# Mutating a nanobody against an archaeal SCP2 domain protein

The target is an SCP2 domain-containing protein from Candidatus Lokiarchaeota archaeon.

Target sequence: MVVELNMKENEKQNLYETFNAVIESIIKEKKGMKKYETLLNDFDARINMGLQISEDYYFWLNLVGKDGEFELSRGRLDECDLEIKAAPEDLMYFSNGENSVLHMVLKKNQFGDRKLRFSKGTTGYNLGLLLKLPKILVLD

Starting nanobody, numbered sequentially rather than by an antibody scheme: QVQLQESGGGLVQPGGSLRLSCAASGSTSSINMYGWYRQPPGKQREWVATIFGDTLPFYADSVKGRFAISRDNAKNTVYLQMNDLKPEDTAVYYCNAFAGPRKSWGQGTQVTVSS

Structure prediction before any mutation:
């Protein structure tokens, strides 16, 4: 069924706005904390975020951080430093602190994939970025 | 502040149905996502369903096809329609809501599925 394979535009926009509001709130809170000041100001990366909607379909967002500014946009960048994939609810509960990193990388989602998956970006592997990203995206 | 109150739990026989409600009050205009969790006897709380906005639902494998989450924004209420209930669905059911990144929990409603 074609309808089963497609996200409607209002669903896409709603999902984007939800994640944008959450990420902006987390970053704003952490900008007020001294321990995150250097991490946030020195963060310079482009992250593709594939939100898994079905076994075969991902809704793509990208997060770009530079000079202490962060912008979440719809779409998958052709060039990126890291790519992550997760079902939307799993990523949200991860960002809220409900699911641990260990839970996310070991447990499977409703589609049979690990809840959180990383892959290198077009610029290669960046272990430092892989370690930094949870500190930026997860509430204390 | 958002406050959540679940209702609609009870005792039901296997194969039966229940509809849970979760009424939100307080600063409800900032709620962007609702979820349902459950805690079976002697087990950890587990995720059941989530709805983003008012039209995009997701479900745990164990309930997919049997449960349906929905939202009525005019009433600030989220629902969980539970069909074809099984003994393993016995749990205290909790709703939660995200207002921005912060989550609020309800106090729970008991669902017991027993022959």
């Amino acid at each position: 069924m074609v309808v089963e394979l497609n996200m409607k535009e209002n669903e896409k926009q709603n999902l984007y706005e939800t994640f944008n509001a959450v990420i902006e709130s987390i970053i704003k809170e952490k900008k007020g904390m001294k321990k995150y000041e250097t991490l946030l100001n020195d963060f310079d990366a482009r992250i593709n975020m594939g939100l898994q909607i079905s076994e075969d379909y991902y809704f793509w967002l990208n997060l770009v951080g530079k000079d202490g500014e962060f912008e979440l946009s719809r779409g998958r960048l052709d060039e990126c430093d890291l790519e992550i994939k997760a079902a939307p609810e799993d990523l949200m509960y991860f960002s809220n602190g409900e699911n641990s990193v260990l839970h996310m990388v070991l447990k499977k989602n409703q589609f049979g994939d690990r809840k959180l998956r990383f892959s290198k970006g077009t610029t290669g592997y960046n272990l430092g970025l892989l370690l930094k990203l949870p500190k930026i995206l997860v509430l204390d | 502040q958002v406050q959540l109150q679940e209702s609609g739990g009870g005792l039901v026989q296997p194969g039966g149905s229940l509809r849970l409600s979760c009424a939100a009050s307080g600063s409800t205009s900032s709620i962007n996502m609702y979820g349902w969790y459950r805690q079976p006897p002697g087990k950890q709380r587990e995720w059941v369903a989530t709805i983003f906005g008012d039209t995009l639902p997701f479900y745990a494998d164990s309930v997919k096809g049997r449960f349906a989450i929905s939202r009525d924004n005019a009433k600030n209420t989220v629902y969980l329609q539970m069909n074809d209930l099984k003994p393993e669905d016995t749990a205290v059911y909790y709703c939660n809501a995200f207002a921005g990144p912060r989550k609020s929990w309800g106090q729970g409603t008991q669902v017991t599925v027993s022959s």

All structures and binding changes described here are computer predictions, not laboratory measurements.

1. The starting nanobody is the first baseline, and Phe52Trp/Asp54Gly/Pro101Gly changes two of its loops. In CDR2, Phe52 nestles among target Leu15, Thr18, Phe19, Pro88, Glu89 and Met92, while Asp54 grazes target Asn14. In CDR3, Pro101 rests on target Ile26 and Leu139. Computed binding goes down sharply, and the baseline stays. No reliable pose emerges. Tryptophan may be too bulky for the site, but the two glycines could also loosen their loops.

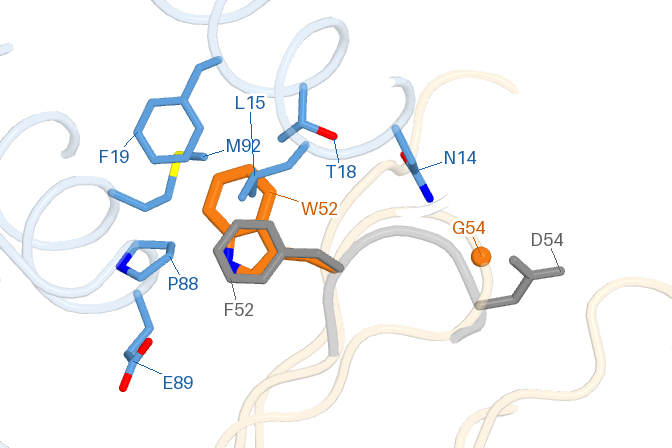
Phe52Trp/Asp54Gly is overlaid on the baseline pose, with old side chains in gray, new in orange, and target residues including Asn14, Leu15 and Phe19 in blue. Here and below, any dashes link polar atoms that lie close in one sampled model; only those that persist from model to model count as bonds in the text.

2. Thr50Ile/Phe52Trp pairs the same tryptophan with a mutation at CDR2 Thr50, which touches target Glu89 and hydrogen-bonds to target Tyr93. The pair is predicted to destabilize the complex and is dropped. Its pose is uncertain, but isoleucine has no hydroxyl for that hydrogen bond, and crowding at position 52 remains possible.

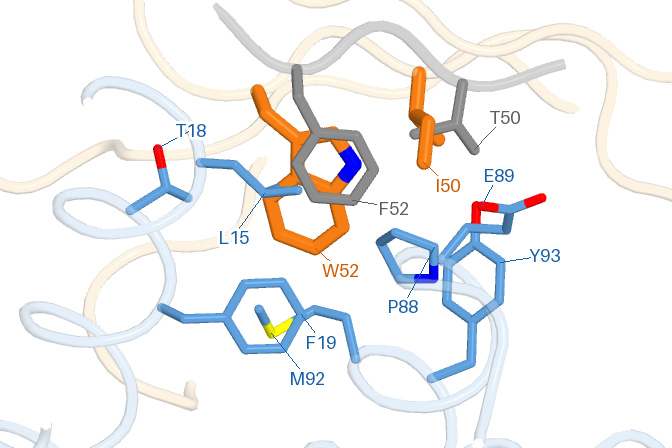
Thr50Ile/Phe52Trp is shown with target Leu15, Phe19, Glu89 and Tyr93.

3. Gly35Tyr/Tyr59His alters CDR1 Gly35, which has no consistent target contact, and CDR2 Tyr59, which brushes target Gln110. The design is computed to be strongly unfavorable and is set aside. There is no dependable pose to explain why, though a glycine site may simply lack room for an aromatic ring.

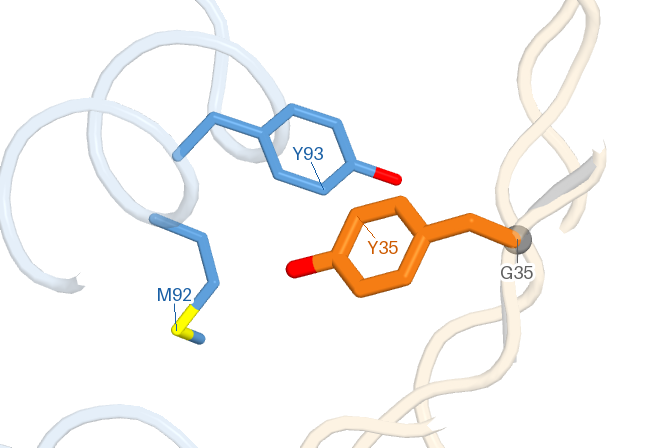
Gly35Tyr is overlaid on the baseline pose near target Met92 and Tyr93.

4. Asn32Asp/Phe58Leu/Pro101Ala spans all three loops. CDR1 Asn32 lies against target Thr18, CDR2 Phe58 against target Ile53, Pro88 and Glu89, and CDR3 Pro101 against target Ile26 and Leu139. Computed binding goes down, so the baseline holds. The design adds a negative charge and trims two nonpolar side chains, and its uncertain placement gives no clue to which matters.

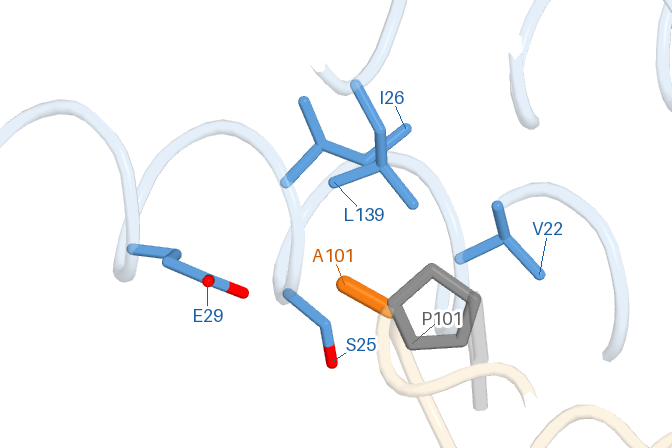
Pro101Ala appears beside target Val22, Ile26 and Leu139.

5. Arg102Ser replaces a CDR3 arginine that forms a salt bridge with target Glu29 and leans on target Leu139. This single mutation is predicted to destabilize the complex greatly and is not kept. The nanobody no longer takes a well-defined position. Serine has neither arginine's charge nor its reach, which suggests that Arg102 anchors the loop to the target.

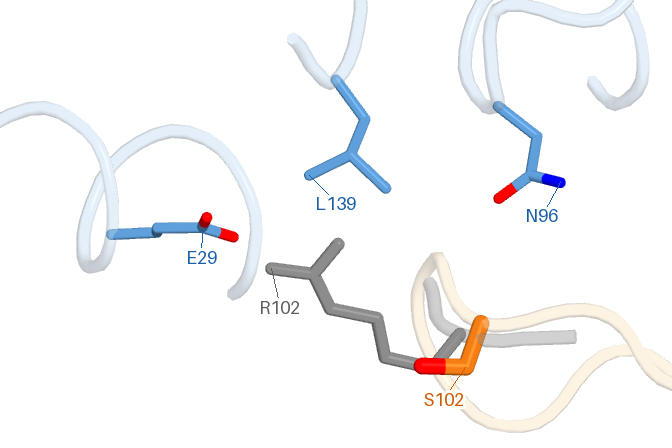
Arg102Ser is drawn with target Glu29, Asn96 and Leu139.

6. Thr50Asn/Gly53Ser/Gly100Met changes the threonine that hydrogen-bonds to target Tyr93, along with CDR2 Gly53 and CDR3 Gly100, which skim target Asn14 and Val22 respectively. The combination is computed to be unfavorable and is discarded. New contacts cannot be assigned. Asparagine may miss threonine's bonding geometry, or the loops may need backbone angles that glycine adopts most easily.

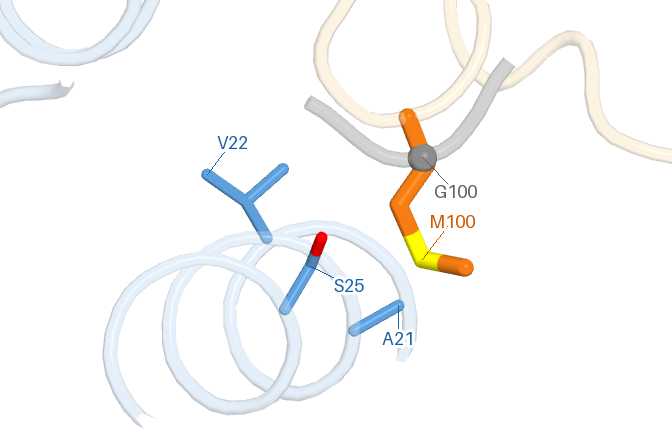
Gly100Met is shown near target Ala21, Val22 and Ser25.

7. Asp54Glu/Leu56His/Arg102Gln lengthens the acid near target Asn14, replaces the CDR2 leucine lying on target Met7, Glu11 and Leu15, and changes the arginine paired with target Glu29. Computed binding falls steeply, leaving the baseline unchanged. The pose is unresolved. Neutral glutamine cannot form the salt bridge, which may be explanation enough, and histidine may also suit the leucine's largely nonpolar patch poorly.

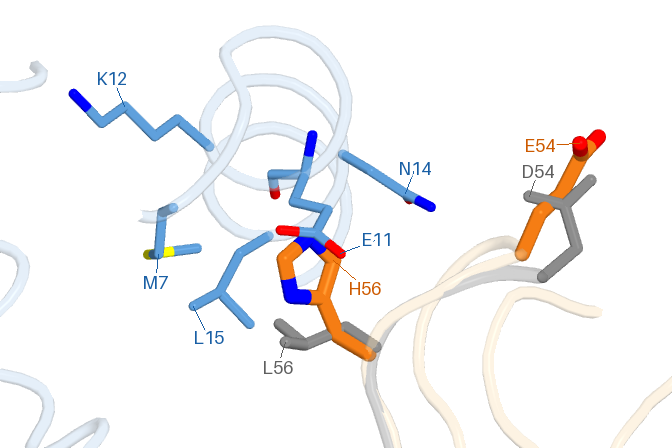
Asp54Glu/Leu56His is overlaid on the baseline pose beside target Met7, Glu11, Asn14 and Leu15.

8. Thr55Ala shortens a CDR2 residue in light contact with target Asn10 and Glu11. Computed binding is essentially unchanged, and the baseline keeps threonine. Alanine just reaches target Glu11 and Asn14, so the threonine's hydroxyl and methyl groups seem to contribute little in this design.

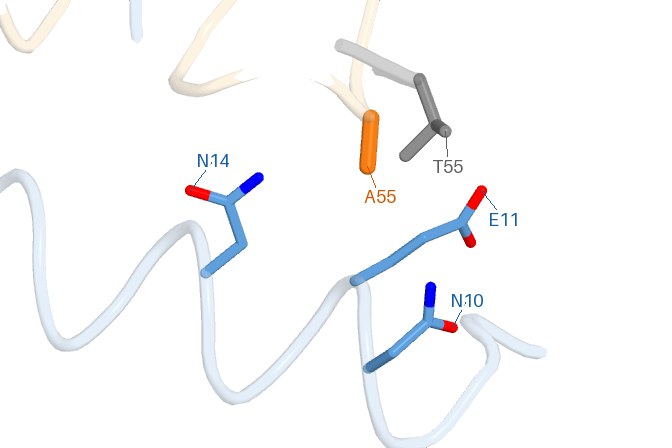
Thr55Ala appears with target Asn10, Glu11 and Asn14.

9. Tyr59Trp enlarges the CDR2 aromatic residue that brushes target Gln110. The mutation is predicted to be roughly neutral and is not carried forward. Tryptophan makes the same glancing contact, while binder Lys103 gains packing against target Glu98. The larger ring apparently finds little extra surface to cover.

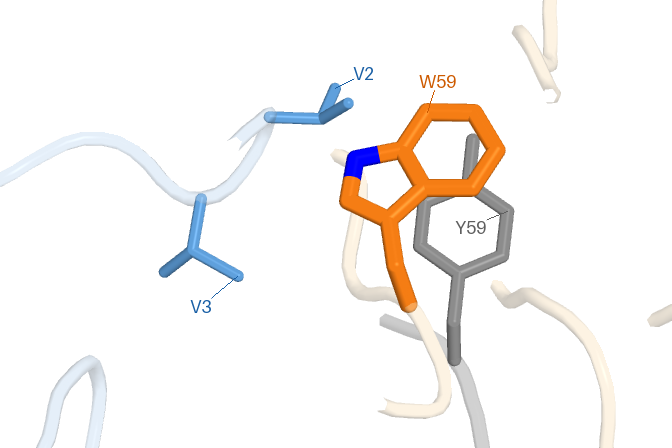
Tyr59Trp is drawn with target Val2 and Val3.

10. Thr50Arg/Arg102Glu puts a positive charge where threonine meets target Glu89 and Tyr93, and reverses the charge facing target Glu29. The result is computed to be highly unfavorable, and the baseline stands. No trustworthy pose is found. Binder Glu102 would probably repel target Glu29, and a long arginine may not fit at position 50 despite the nearby acid.

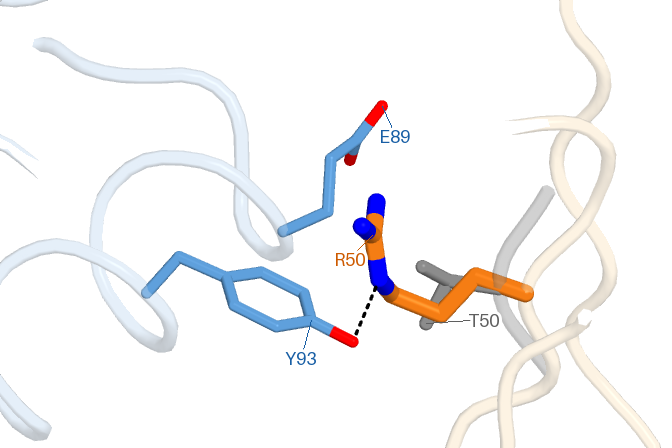
Thr50Arg is shown beside target Glu89 and Tyr93.

11. Pro101Ala, on its own, removes the CDR3 proline ring that rests on target Ile26 and Leu139. It is predicted to stabilize the complex, and this design becomes the baseline. Alanine keeps both contacts. Elsewhere, binder Lys103 gains packing with target Glu98, and binder Phe52 loses it with target Met92. These shifts do not clearly explain the gain, although freeing the backbone from proline may let the loop settle better. The loss in design 4 now seems to involve its other mutations.

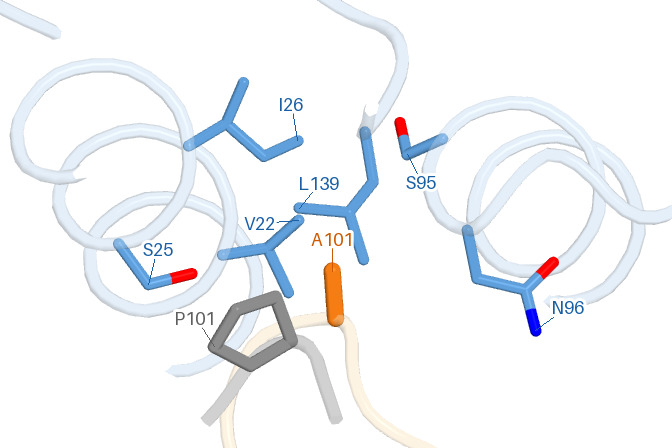
Pro101Ala is shown among target Ser25, Ile26, Asn96 and Leu139.

12. Met33Val/Asp54His/Leu56Arg changes CDR1 Met33, which touches target Met92, together with Asp54 near target Asn14 and Leu56 on target Met7, Glu11 and Leu15. Computed binding drops far below the baseline, and the design is dropped. With the pose in doubt, the reasons are tentative: valine may be too short to reach the target methionine, and arginine brings a charge to a partly greasy patch.

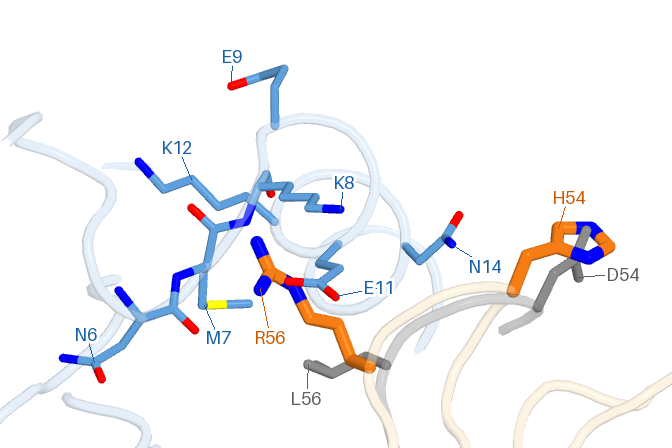
Asp54His/Leu56Arg is overlaid on the baseline pose near target Met7, Glu11 and Asn14.

13. Leu56Asn/Arg102Lys makes the residue on target Met7, Glu11 and Leu15 polar, and offers target Glu29 a different positive partner. The pair is predicted to destabilize the complex and is not adopted. Asn56 touches target Glu11 and hydrogen-bonds to its backbone but loses the two hydrophobic neighbors, while Lys102 holds no lasting target contact. Either loss could matter. Charge alone seems insufficient at position 102, where arginine offers a longer reach and a broader bonding group.

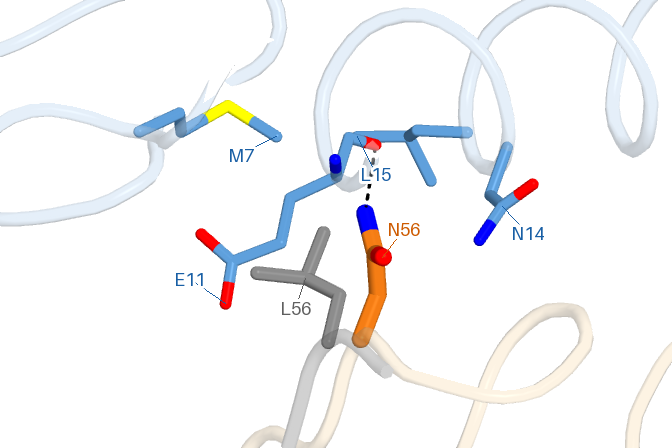
Leu56Asn appears with target Met7, Glu11, Asn14 and Leu15.

14. Asp54Tyr/Arg102Ser/Lys103Glu places a ring near target Asn14 and replaces two basic CDR3 residues. Arg102 pairs with target Glu29, while Lys103 pairs with target Glu98 and touches target Tyr93. The design is computed to be strongly unfavorable, so the baseline remains. Its contacts cannot be read reliably. Arg102Ser caused a large predicted loss by itself, so this result says little about the other two positions.

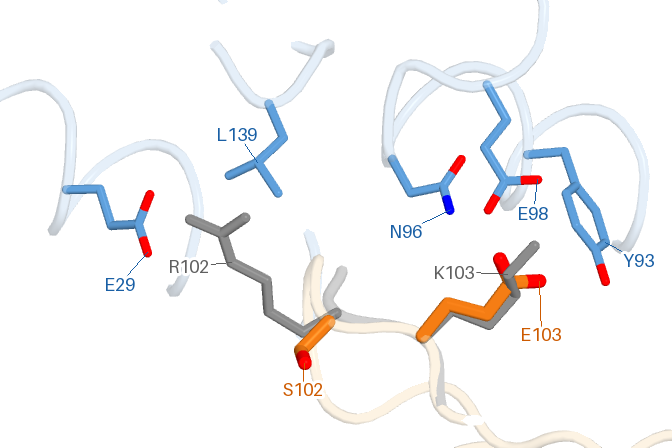
Arg102Ser/Lys103Glu is overlaid on the baseline pose with target Glu29, Tyr93 and Glu98.

15. Phe52Tyr/Phe58Leu adds a hydroxyl to the CDR2 ring seated on target Leu15, Thr18, Phe19 and Pro88, and shrinks the residue against target Ile53 and Pro88. Computed binding goes up, and both mutations join Pro101Ala in the baseline. Tyr52 retains target Leu15, Thr18 and Pro88 and hydrogen-bonds to the backbone of target Glu89, while Leu58 stays on target Ile53. New backbone hydrogen bonds link binder Tyr59 and Asp61 to target Gln110, and binder Ala101 to target Asn96, though binder Lys103 loses packing with target Glu98. Tyrosine plausibly adds a polar anchor while preserving most of the ring's fit, but neither mutation can be credited alone.

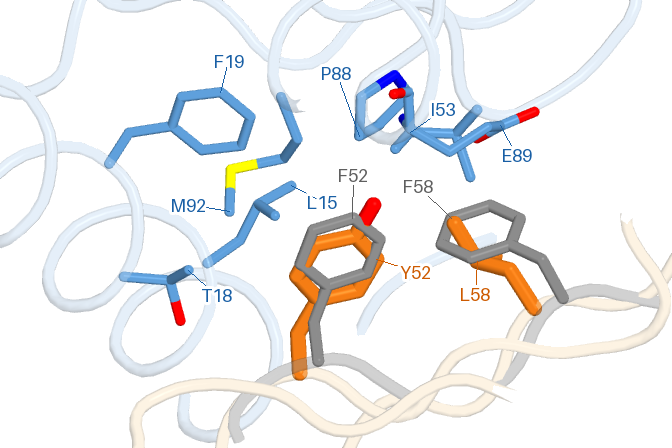
Phe52Tyr/Phe58Leu is shown with target Leu15, Thr18, Ile53, Pro88 and Glu89.

16. Ser30Gly/Phe98Trp/Lys103Pro changes a CDR1 serine with no regular target contact and two CDR3 residues. Phe98 covers target Met92, Tyr93 and Asn96, while Lys103 touches the latter two and forms a salt bridge with target Glu98. The combination is computed to be favorable and becomes the baseline. Trp98 covers the same residues, Pro103 only grazes target Asn96 and Glu98, and Gly30 remains unengaged. Binder Asp61 gains packing with target Gln110, while binder Ala101 loses backbone hydrogen bonds to target Ser25 and Asn96. A broader ring or a stiffer loop may outweigh the lost salt bridge and hydrogen bonds, but the effects are not separated.

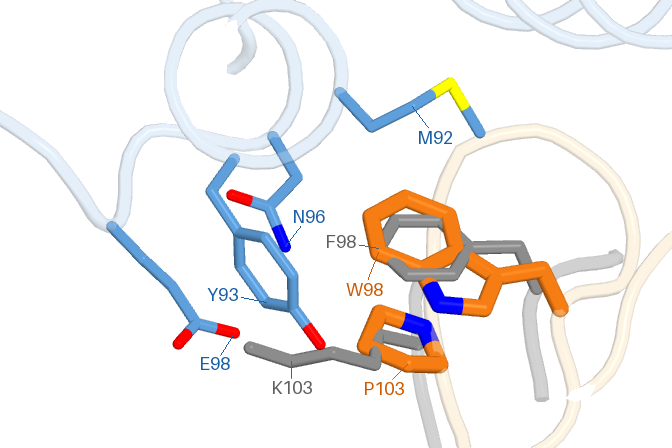
Phe98Trp/Lys103Pro is drawn with target Met92, Tyr93, Asn96 and Glu98.

The best design overall is design 16, which carries Ser30Gly/Phe52Tyr/Phe58Leu/Phe98Trp/Pro101Ala/Lys103Pro. Its computed binding is far above that of the starting nanobody, and its interface is predicted with confidence.

Final sequence: QVQLQESGGGLVQPGGSLRLSCAASGSTSGINMYGWYRQPPGKQREWVATIYGDTLPLYADSVKGRFAISRDNAKNTVYLQMNDLKPEDTAVYYCNAWAGARPSWGQGTQVTVSS

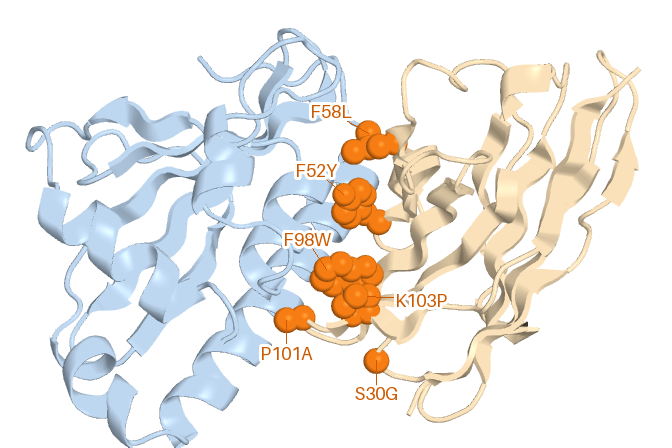
The whole final complex shows the target in pale blue and the nanobody in pale orange, with side chains that differ from the start as orange spheres.

Against this target, the predictions favor a broad nonpolar interface secured by a few polar contacts. The clearest preferences are in CDR3: arginine at position 102 to pair with target Glu29, and alanine over proline at 101, against target Ile26 and Leu139. The salt bridge from binder position 103 appears dispensable, at least alongside the other final mutations.

On evidence from combined mutations, the predictions also favor tyrosine at binder position 52, between target Leu15, Thr18 and Pro88, and tryptophan at 98, over target Met92 and Tyr93. Leucines at 56 and 58 cover the patches around target Met7 and Ile53, and binder Met33 stays against target Met92. Framework Tyr37 and Trp105 help surround target Tyr93, though neither is varied. Alanine at 55 and tryptophan at 59 make little computed difference.

The main thing to avoid is replacing binder Arg102. Less certainly, the predictions argue against tryptophan at 52, polar or charged residues at 56, a bulky residue at 35, and replacing Thr50.